# Tuning a nanobody against a dinitrogenase cofactor biosynthesis protein

The target is the dinitrogenase iron-molybdenum cofactor biosynthesis protein from Candidatus Syntrophonatronum acetioxidans.

Target sequence: MTCNHKLLKNQEVKKLALVAVTSAGSQRDSNFEVRFGRSPYFILFKEGSDKLEGVPNPGVEAEGGAGVKAVQFLMDQGVKKIITGKVGPHAKSALQEGDIEVYEGTGDKVEEVIGKYNQGRLQRLF

Starting nanobody, numbered sequentially along the chain: QVQLVESGGGLVQVGGSLRLSCVVSGSISDIFSMGWYRQAPGKRREMVADIFFDDDPMYAGSVKGRFTISRDNAKKTSYLQMNNVKPEDTGVYYCRLLAGGAYWGQGTQVTVSS

Folding the sequences together gives this model.
């Protein structure tokens, strides 16, 4: 009994991923942003943690390739999962090449969207 | 307000070791992560290592097994231990902080010579 608890605990630690949510602002109560490439911010969190970090999206300032630049930025941060709405075709290709899971965000505020994700209530887009 | 000061850069021979430090000063939010990036001449700045609030590190494939990132919360300092350095490790190394925003240091030069 006690040995099984230790083994399960170790396995659960290995499954945590860094997730990004497209956001209009840098705070947990910011509005969820449906457009990926030109989202002003990303809100980052690790699965199993309630700690959030808002970062500016460098893709917003791009003259071209905003979505691809945003994907490269997130990959550089080690992001493996994204919660967003509309993803352009070039960004989609880059996300698929990076094996990044994309989920459809539903809700008004980022914290609401994250809550749904944690409950398994968001659908995977690709 | 918030300042990141790198130190420990310099000349190091192939196969040698070097330790970089980054000290954060100023009023900051809770630290989400502290990282090290590098830029070689003519190349894009790339992630080298990042360490998160739960002390979980992440490494670029090219440095995994050779470099170690760590931090000291009391000193608001991150460290990059560079072992078995190679010529391709040459570049300017930048400290990056995520804590209520993204902050960057001015960079420190690392030059690997034979």
């Amino acid at each position: 009994m006690t040995c099984n608890h230790k083994l399960l605990k170790n396995q659960e630690v290995k499954k945590l991923a860094l997730v990004a949510v497209t956001s209009a602002g840098s705070q947990r109560d910011s509005n969820f942003e449906v457009r990926f490439g030109r989202s002003p911010y990303f809100i980052l969190f690790k699965e199993g943690s309630d700690k959030l970090e808002g970062v500016p999206n460098p893709g917003v300032e791009a003259e071209g390739g905003a979505g691809v630049k945003a994907v490269q930025f997130l990959m550089d941060q080690g992001v493996k999962k994204i919660i967003t709405g509309k993803v352009g075709p070039h960004a989609k290709s880059a996300l698929q090449e990076g094996d990044i899971e994309v989920y459809e965000g539903t809700g008004d505020k980022v914290e609401e969207v994250i809550g749904k994700y944690n409950q398994g209530r968001l659908q995977r887009l690709f | 307000q918030v300042q990141l000061v790198e130190s420990g850069g310099g000349l190091v021979q192939v196969g040698g070791s070097l330790r970089l430090s980054c000290v954060v000063s100023g009023s900051i939010s809770d630290i989400f992560s502290m990282g090290w990036y590098r830029q070689a001449p003519g190349k894009r700045r790339e992630m080298v290592a990042d360490i998160f609030f739960d002390d979980d590190p992440m490494y670029a494939g090219s440095v995994k097994g050779r470099f170690t990132i760590s931090r000291d919360n009391a000193k608001k300092t991150s460290y990059l231990q560079m072992n078995n350095v190679k010529p391709e490790d040459t570049g300017v190394y930048y400290c990056r902080l995520l804590a209520g925003g993204a902050y960057w240091g001015q960079g420190t030069q690392v030059t690997v010579s034979s």

Every structure here is predicted, and each effect comes from comparing computed interfaces, with nothing measured.

## CDR1 and CDR3

Problem: In round 1, what does F32D+R96N do to the starting nanobody?

Solution: Computed binding goes down. The binder's F32, in CDR1, lies against target L18, L44, K51, L52 and E53, while its R96, in CDR3, hydrogen-bonds to target Q77. The variant cannot be placed reliably. Aspartate brings charge to a partly greasy patch and asparagine shortens the reach toward Q77, so either could be responsible.

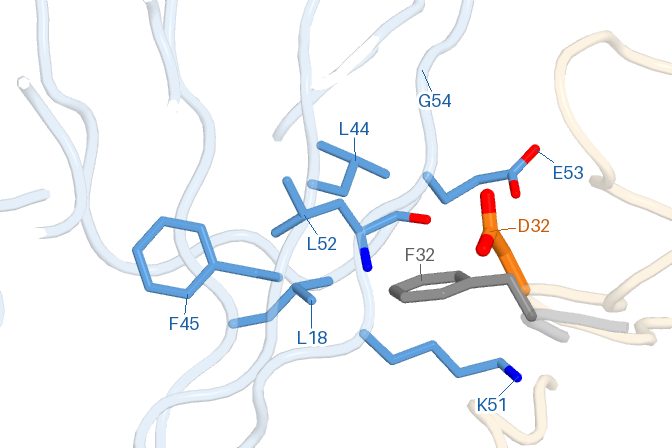
F32D near target L18, L44, K51 and E53, overlaid on the earlier pose, with the old side chain gray, the new one orange and target residues blue. In every panel, a dashed line is a polar contact in that particular model; the discussion ignores those that don't recur across predictions.

Problem: Round 2 tries A99P in CDR3. How does it fare?

Solution: The substitution is expected to hurt. The binder's A99 only grazes target E53, yet with proline the docking becomes uncertain. The loop may need its original shape, since neighboring G100 and G101 hydrogen-bond to target E53 through the backbone.

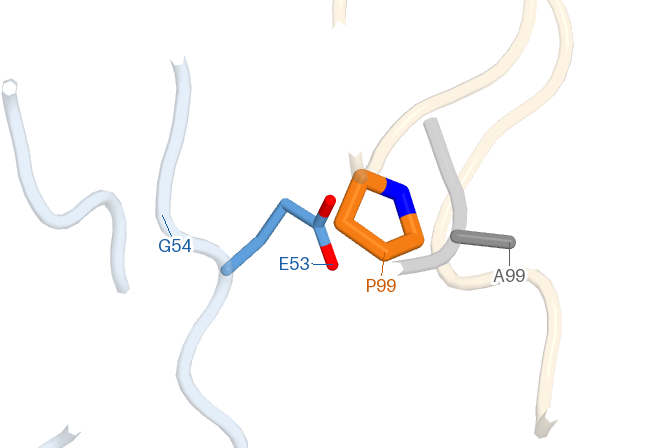
A99P beside target E53 and G54, overlaid on the earlier pose.

Problem: What happens in round 3, with F32Y+R96N?

Solution: Predicted binding is weaker, and no dependable pose emerges. Tyrosine keeps the ring that covers the patch around target L18, but adds a hydroxyl. Because R96N again removes the arginine that bonds to target Q77, the two effects cannot be separated.

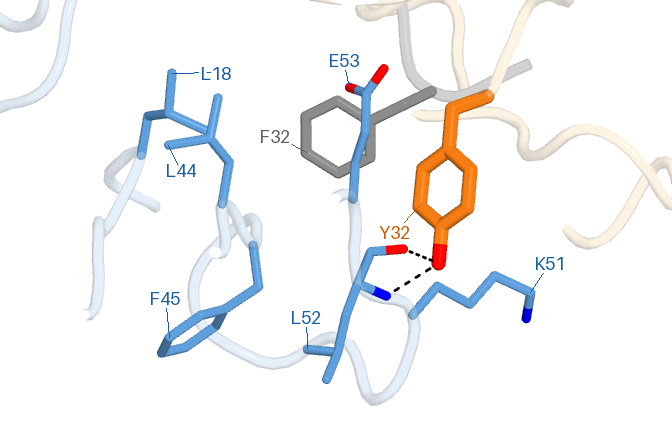
F32Y among target L18, L44, K51 and E53.

## CDR2

Problem: Round 4 adds a hydroxyl with F53Y. Does it matter?

Solution: Computed binding holds about level, so the start remains the current lead. The binder's F53 rests against target K46, S49 and K51; tyrosine keeps both lysine contacts and hydrogen-bonds to S49. Possibly offsetting this, three binder-to-target contacts disappear: F32 to L44, Y37 to Q77 and L98 to E53.

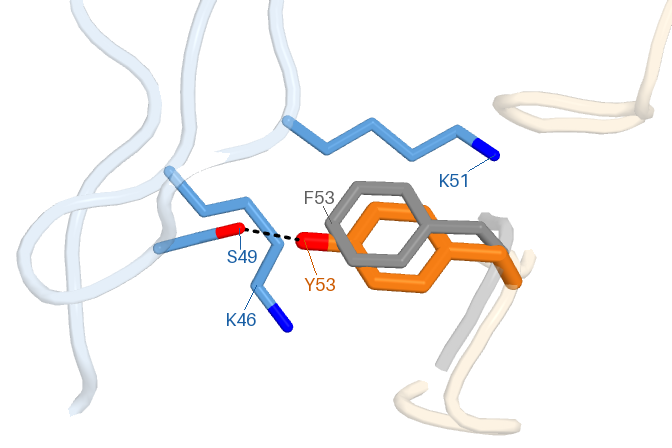
F53Y with target K46, S49 and K51.

Problem: What does P57K bring in round 5?

Solution: Predicted binding is far stronger, and P57K joins the current lead. Neither proline nor lysine holds a steady target contact here. Instead, the nanobody's framework engages differently: Y37 gives up its hydrogen bond to target Q77, bonds to the backbone of target G78 and leans on target D76, which also gains a salt bridge from binder R45. Binder F32 loses target L44, and binder F53 loses target K46. Replacing the rigid proline may let the nanobody settle differently.

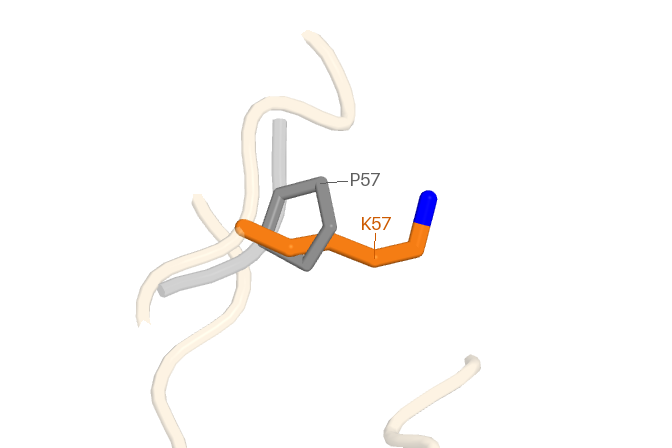
P57K, with the old binder overlaid on the new pose and no target residue close enough to draw.

## CDR3 and the residues facing target Q77

Problem: How does the current lead respond to R96L+G100F in round 6?

Solution: Computed binding drops sharply, leaving no trustworthy pose. In the lead, binder R96 hydrogen-bonds to the backbone of target Q77, and G100 makes a backbone hydrogen bond with target E53. Leucine's side chain cannot donate such a bond, and phenylalanine may crowd the loop. Either could account for the loss.

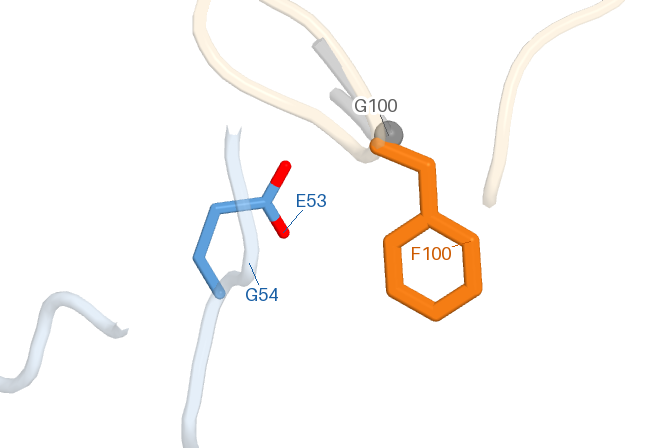
G100F next to target E53 and G54, overlaid on the earlier pose.

Problem: Round 7 tests R96K+L98M. What follows?

Solution: This pair is expected to hurt badly. Binder R96 and L98 both meet target Q77, by hydrogen bond and by packing respectively, and the variant finds no convincing placement. Lysine keeps the charge but lacks arginine's flat bonding group, while methionine is floppier than leucine. Their separate effects are unknown.

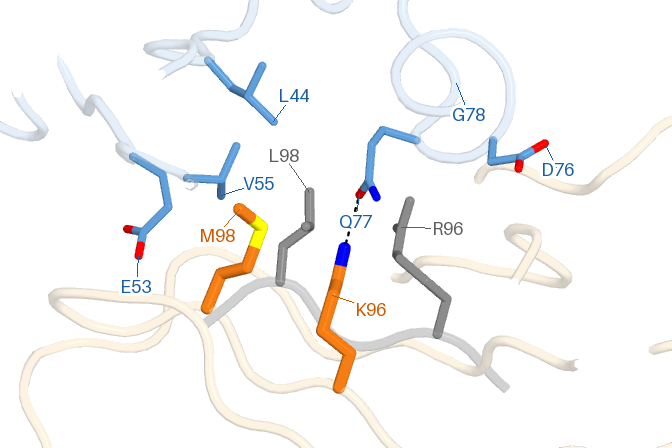
R96K+L98M near target V55, D76, Q77 and G78.

Problem: What is the effect of D50L, at the base of CDR2, in round 8?

Solution: Predicted binding is much weaker. The binder's D50 only brushes target Q77, so its target contacts do not explain why leucine leaves the complex unresolved. The aspartate might help organize nearby binder side chains.

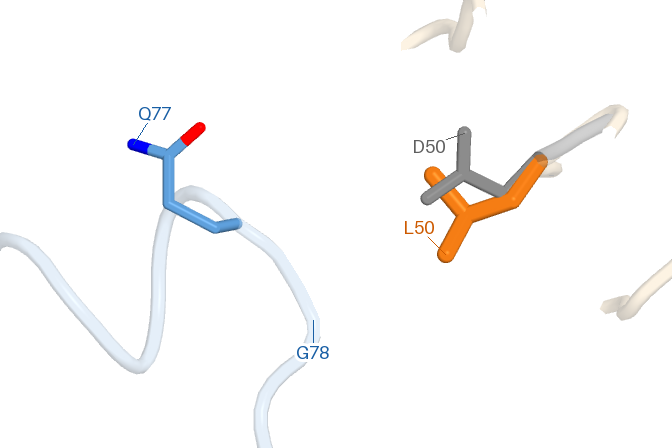
D50L near target Q77 and G78, overlaid on the earlier pose.

Problem: Round 9 returns to CDR3 with A99M. What does the longer side chain do?

Solution: Computed binding goes down steeply, and the pose becomes unreliable. Binder A99 has only a glancing contact with target E53 to lose. With proline also unfavorable, the likely requirement is a small residue that leaves the loop undisturbed.

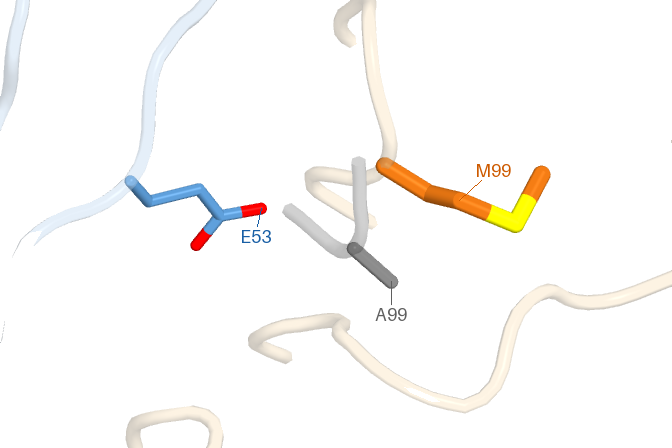
A99M beside target E53.

Problem: And A102V, further along CDR3, in round 10?

Solution: Predicted binding is essentially unchanged, and the lead keeps alanine. Binder A102 sits against target F73; valine keeps that contact and also reaches target V55. This nonpolar spot seems to accept the extra bulk without rewarding it.

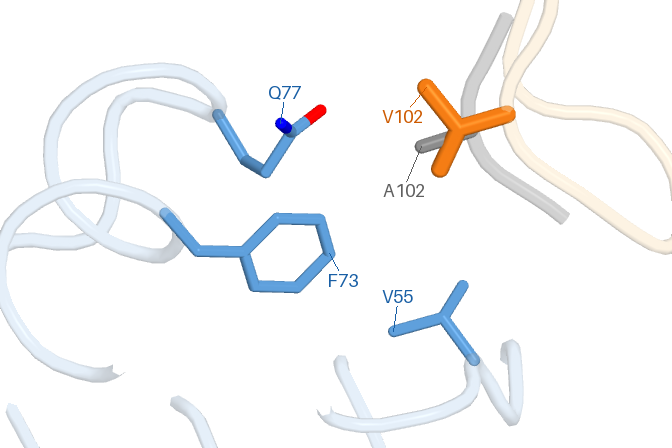
A102V with target V55, F73 and Q77.

## Around target K51 and P56

Problem: Does D30S, in CDR1, change anything in round 11?

Solution: It makes little difference to computed binding and is not kept. Binder D30 forms a salt bridge with target K51 in the starting design, but in the current lead it merely skims that lysine, as does serine. The charge appears dispensable in this pose.

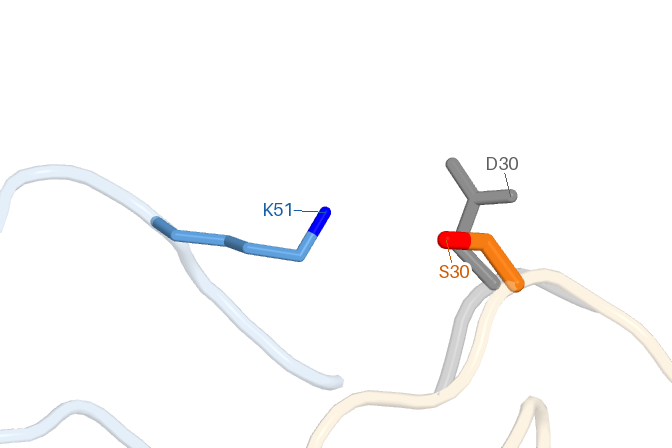
D30S near target K51.

Problem: Round 12 combines F53Y+M58I in CDR2. How does the pair do?

Solution: Computed binding goes up, and both substitutions enter the current lead. Binder F53 touches only target K51, whereas tyrosine also lies along target K46 and hydrogen-bonds to S49. Binder I58 settles against target L16, which methionine hardly reaches. The backbone bond from binder G101 to target E53 is lost. F53Y alone was neutral on an earlier lead and M58I is untested alone, so the credit stays with the pair.

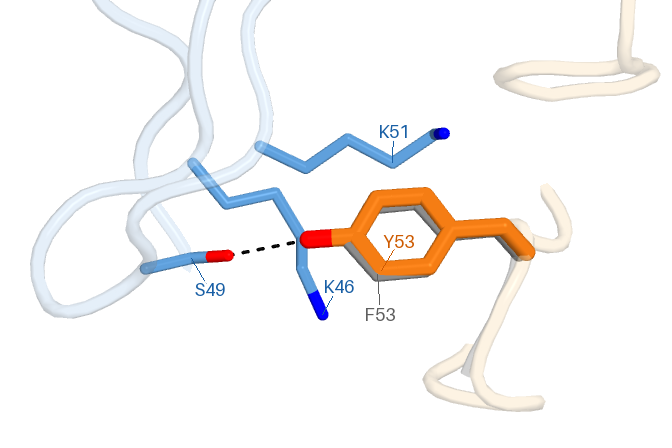
F53Y with target K46, S49 and K51.

Problem: What comes of G101W, in CDR3, in round 13?

Solution: Predicted binding stays about the same, so glycine remains. Binder G101 hovers near target E53 through P56, and tryptophan presses against P56. Binder F52 also gains contact with target L18, and binder R96 with target Q77. There seems to be room here, but these added contacts bring no clear benefit.

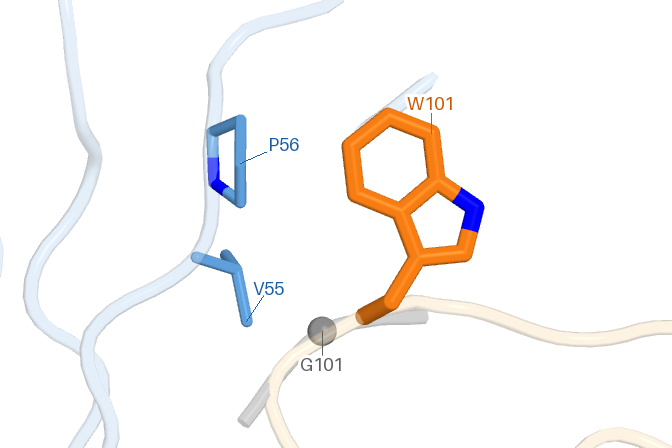
G101W beside target V55 and P56.

## The patch around target L18

Problem: Round 14 replaces two rings with F32Q+Y53M. What is the result?

Solution: Predicted binding is far weaker, with no credible docking. Binder F32 covers target L18, K51 and E53, while binder Y53 lies on target K46 and K51 and bonds to S49. Flexible chains probably replace those flat surfaces poorly, though the blame cannot be divided.

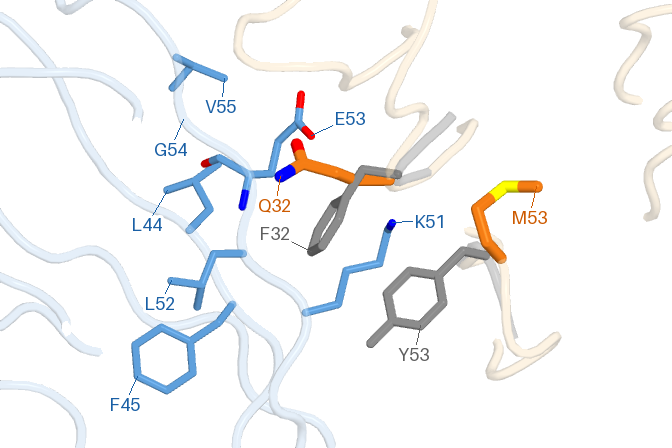
F32Q+Y53M with target L44, K51, L52 and E53, overlaid on the earlier pose.

Problem: How does F32Y+K57A compare in round 15?

Solution: Computed binding goes down. Binder Y32 hydrogen-bonds to the backbone of target K46 and K51 and still touches K51 and E53, but loses L18. Alanine gives up binder K57's faint contact with target L16. Elsewhere, binder F52 reaches target L18 and binder D56 forms a salt bridge with target K14, while binder Y53 and L98 lose their packing against target K46 and Q77, respectively. The new polar bonds may not repay the lost packing, but either substitution could be the cause.

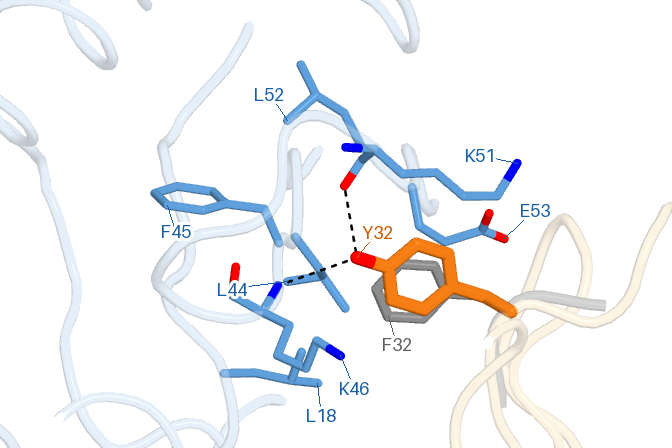
F32Y among target L18, K46, K51 and E53.

Problem: What does F32N do by itself in round 16?

Solution: It is expected to hurt a great deal, and the nanobody no longer docks convincingly. This round isolates binder position 32. Small, polar asparagine presumably cannot cover target L18 and the carbon stems of K51 and E53 as phenylalanine does.

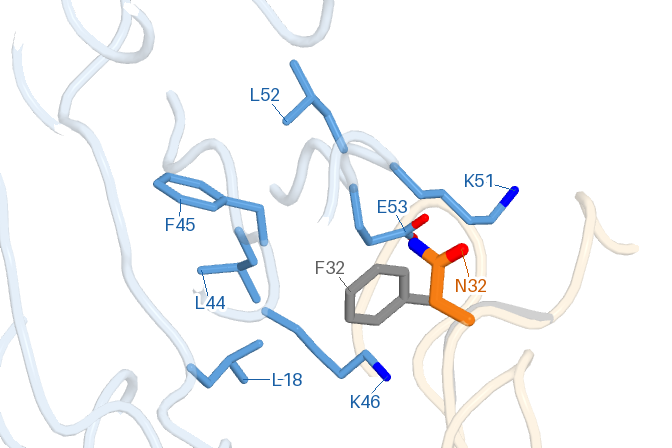
F32N near target L18, K51 and E53, overlaid on the earlier pose.

## The CDR3 tip

Problem: Round 17 introduces G101R. How does arginine fare?

Solution: Predicted binding is stronger, and G101R is carried into the current lead. Arginine lies against target P56, which glycine only skirts. Binder R96 gains packing with target Q77, and framework R44 meets target M75. Tryptophan made the P56 and Q77 contacts too, without benefit, so the difference may lie in the M75 contact or in arginine's charge and flexibility.

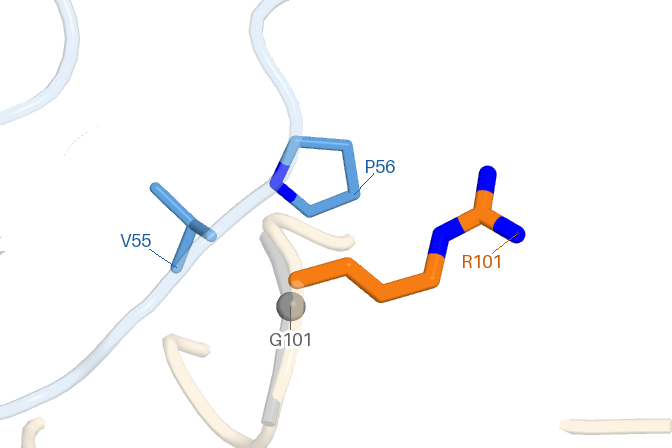
G101R beside target V55 and P56.

Problem: What about G100L, next door, in round 18?

Solution: Computed binding falls a long way. Binder G100 makes a backbone hydrogen bond with target E53, and with leucine no reliable pose is found. As may have happened with phenylalanine, a bulky side chain could obstruct that close approach or disfavor the loop's shape.

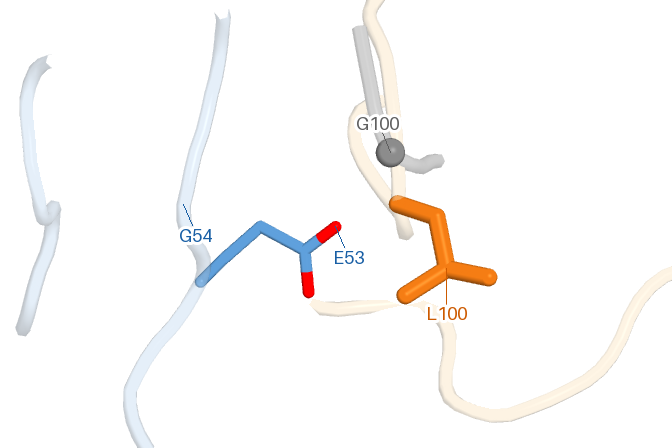
G100L next to target E53 and G54.

Problem: In round 19, what does A102S do?

Solution: The substitution is expected to hurt and is left out. Binder S102 trades alanine's contact with target F73 for a hydrogen bond to target Q77, while binder R96 loses a bond to that same glutamine. Since valine was tolerated, this position seems to prefer a nonpolar side chain.

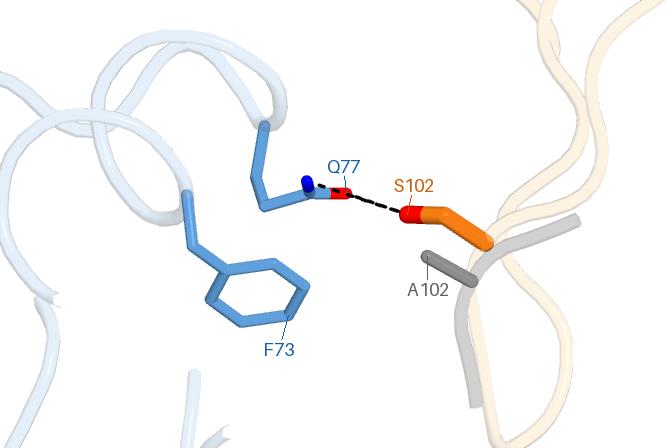
A102S with target F73 and Q77.

## What this target wants

The best design comes from round 17 and carries F53Y+P57K+M58I+G101R. Its predicted binding is far stronger than that of the start, and the modelled interface is moderately confident.

Final sequence: QVQLVESGGGLVQVGGSLRLSCVVSGSISDIFSMGWYRQAPGKRREMVADIFYDDDKIYAGSVKGRFTISRDNAKKTSYLQMNNVKPEDTGVYYCRLLAGRAYWGQGTQVTVSS

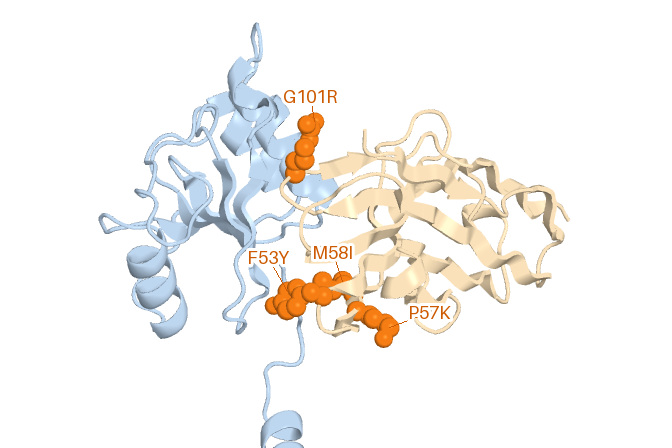
The final complex, with the target pale blue, the binder pale orange and side chains that differ from the start shown as orange spheres.

The predictions favor phenylalanine at binder position 32, covering target L18, K51 and E53. In CDR2, they favor Y53 paired with I58, the first bonding to target S49 and the second resting on target L16, along with lysine over proline at 57. Binder F52 lies against target L18 and K46, and binder D54 and D56 form salt bridges with that lysine, though these three were never varied.

Along target M75 to G78, the modelled contacts come from framework Y37, R44, R45 and W104, together with the binder's R96. Every variant replacing R96 fares worse, although each also carries another substitution. The rest of CDR3 does best with L98 against target V55, alanine at 99, glycine at 100 for the backbone bond to target E53, arginine at 101 over target P56, and a small nonpolar residue at 102 against target F73.

The predictions argue against polar replacements at binder positions 32 and 102, leucine at 50, proline at 99, and bulk at 99 or 100, even where the original side chain makes little contact with the target.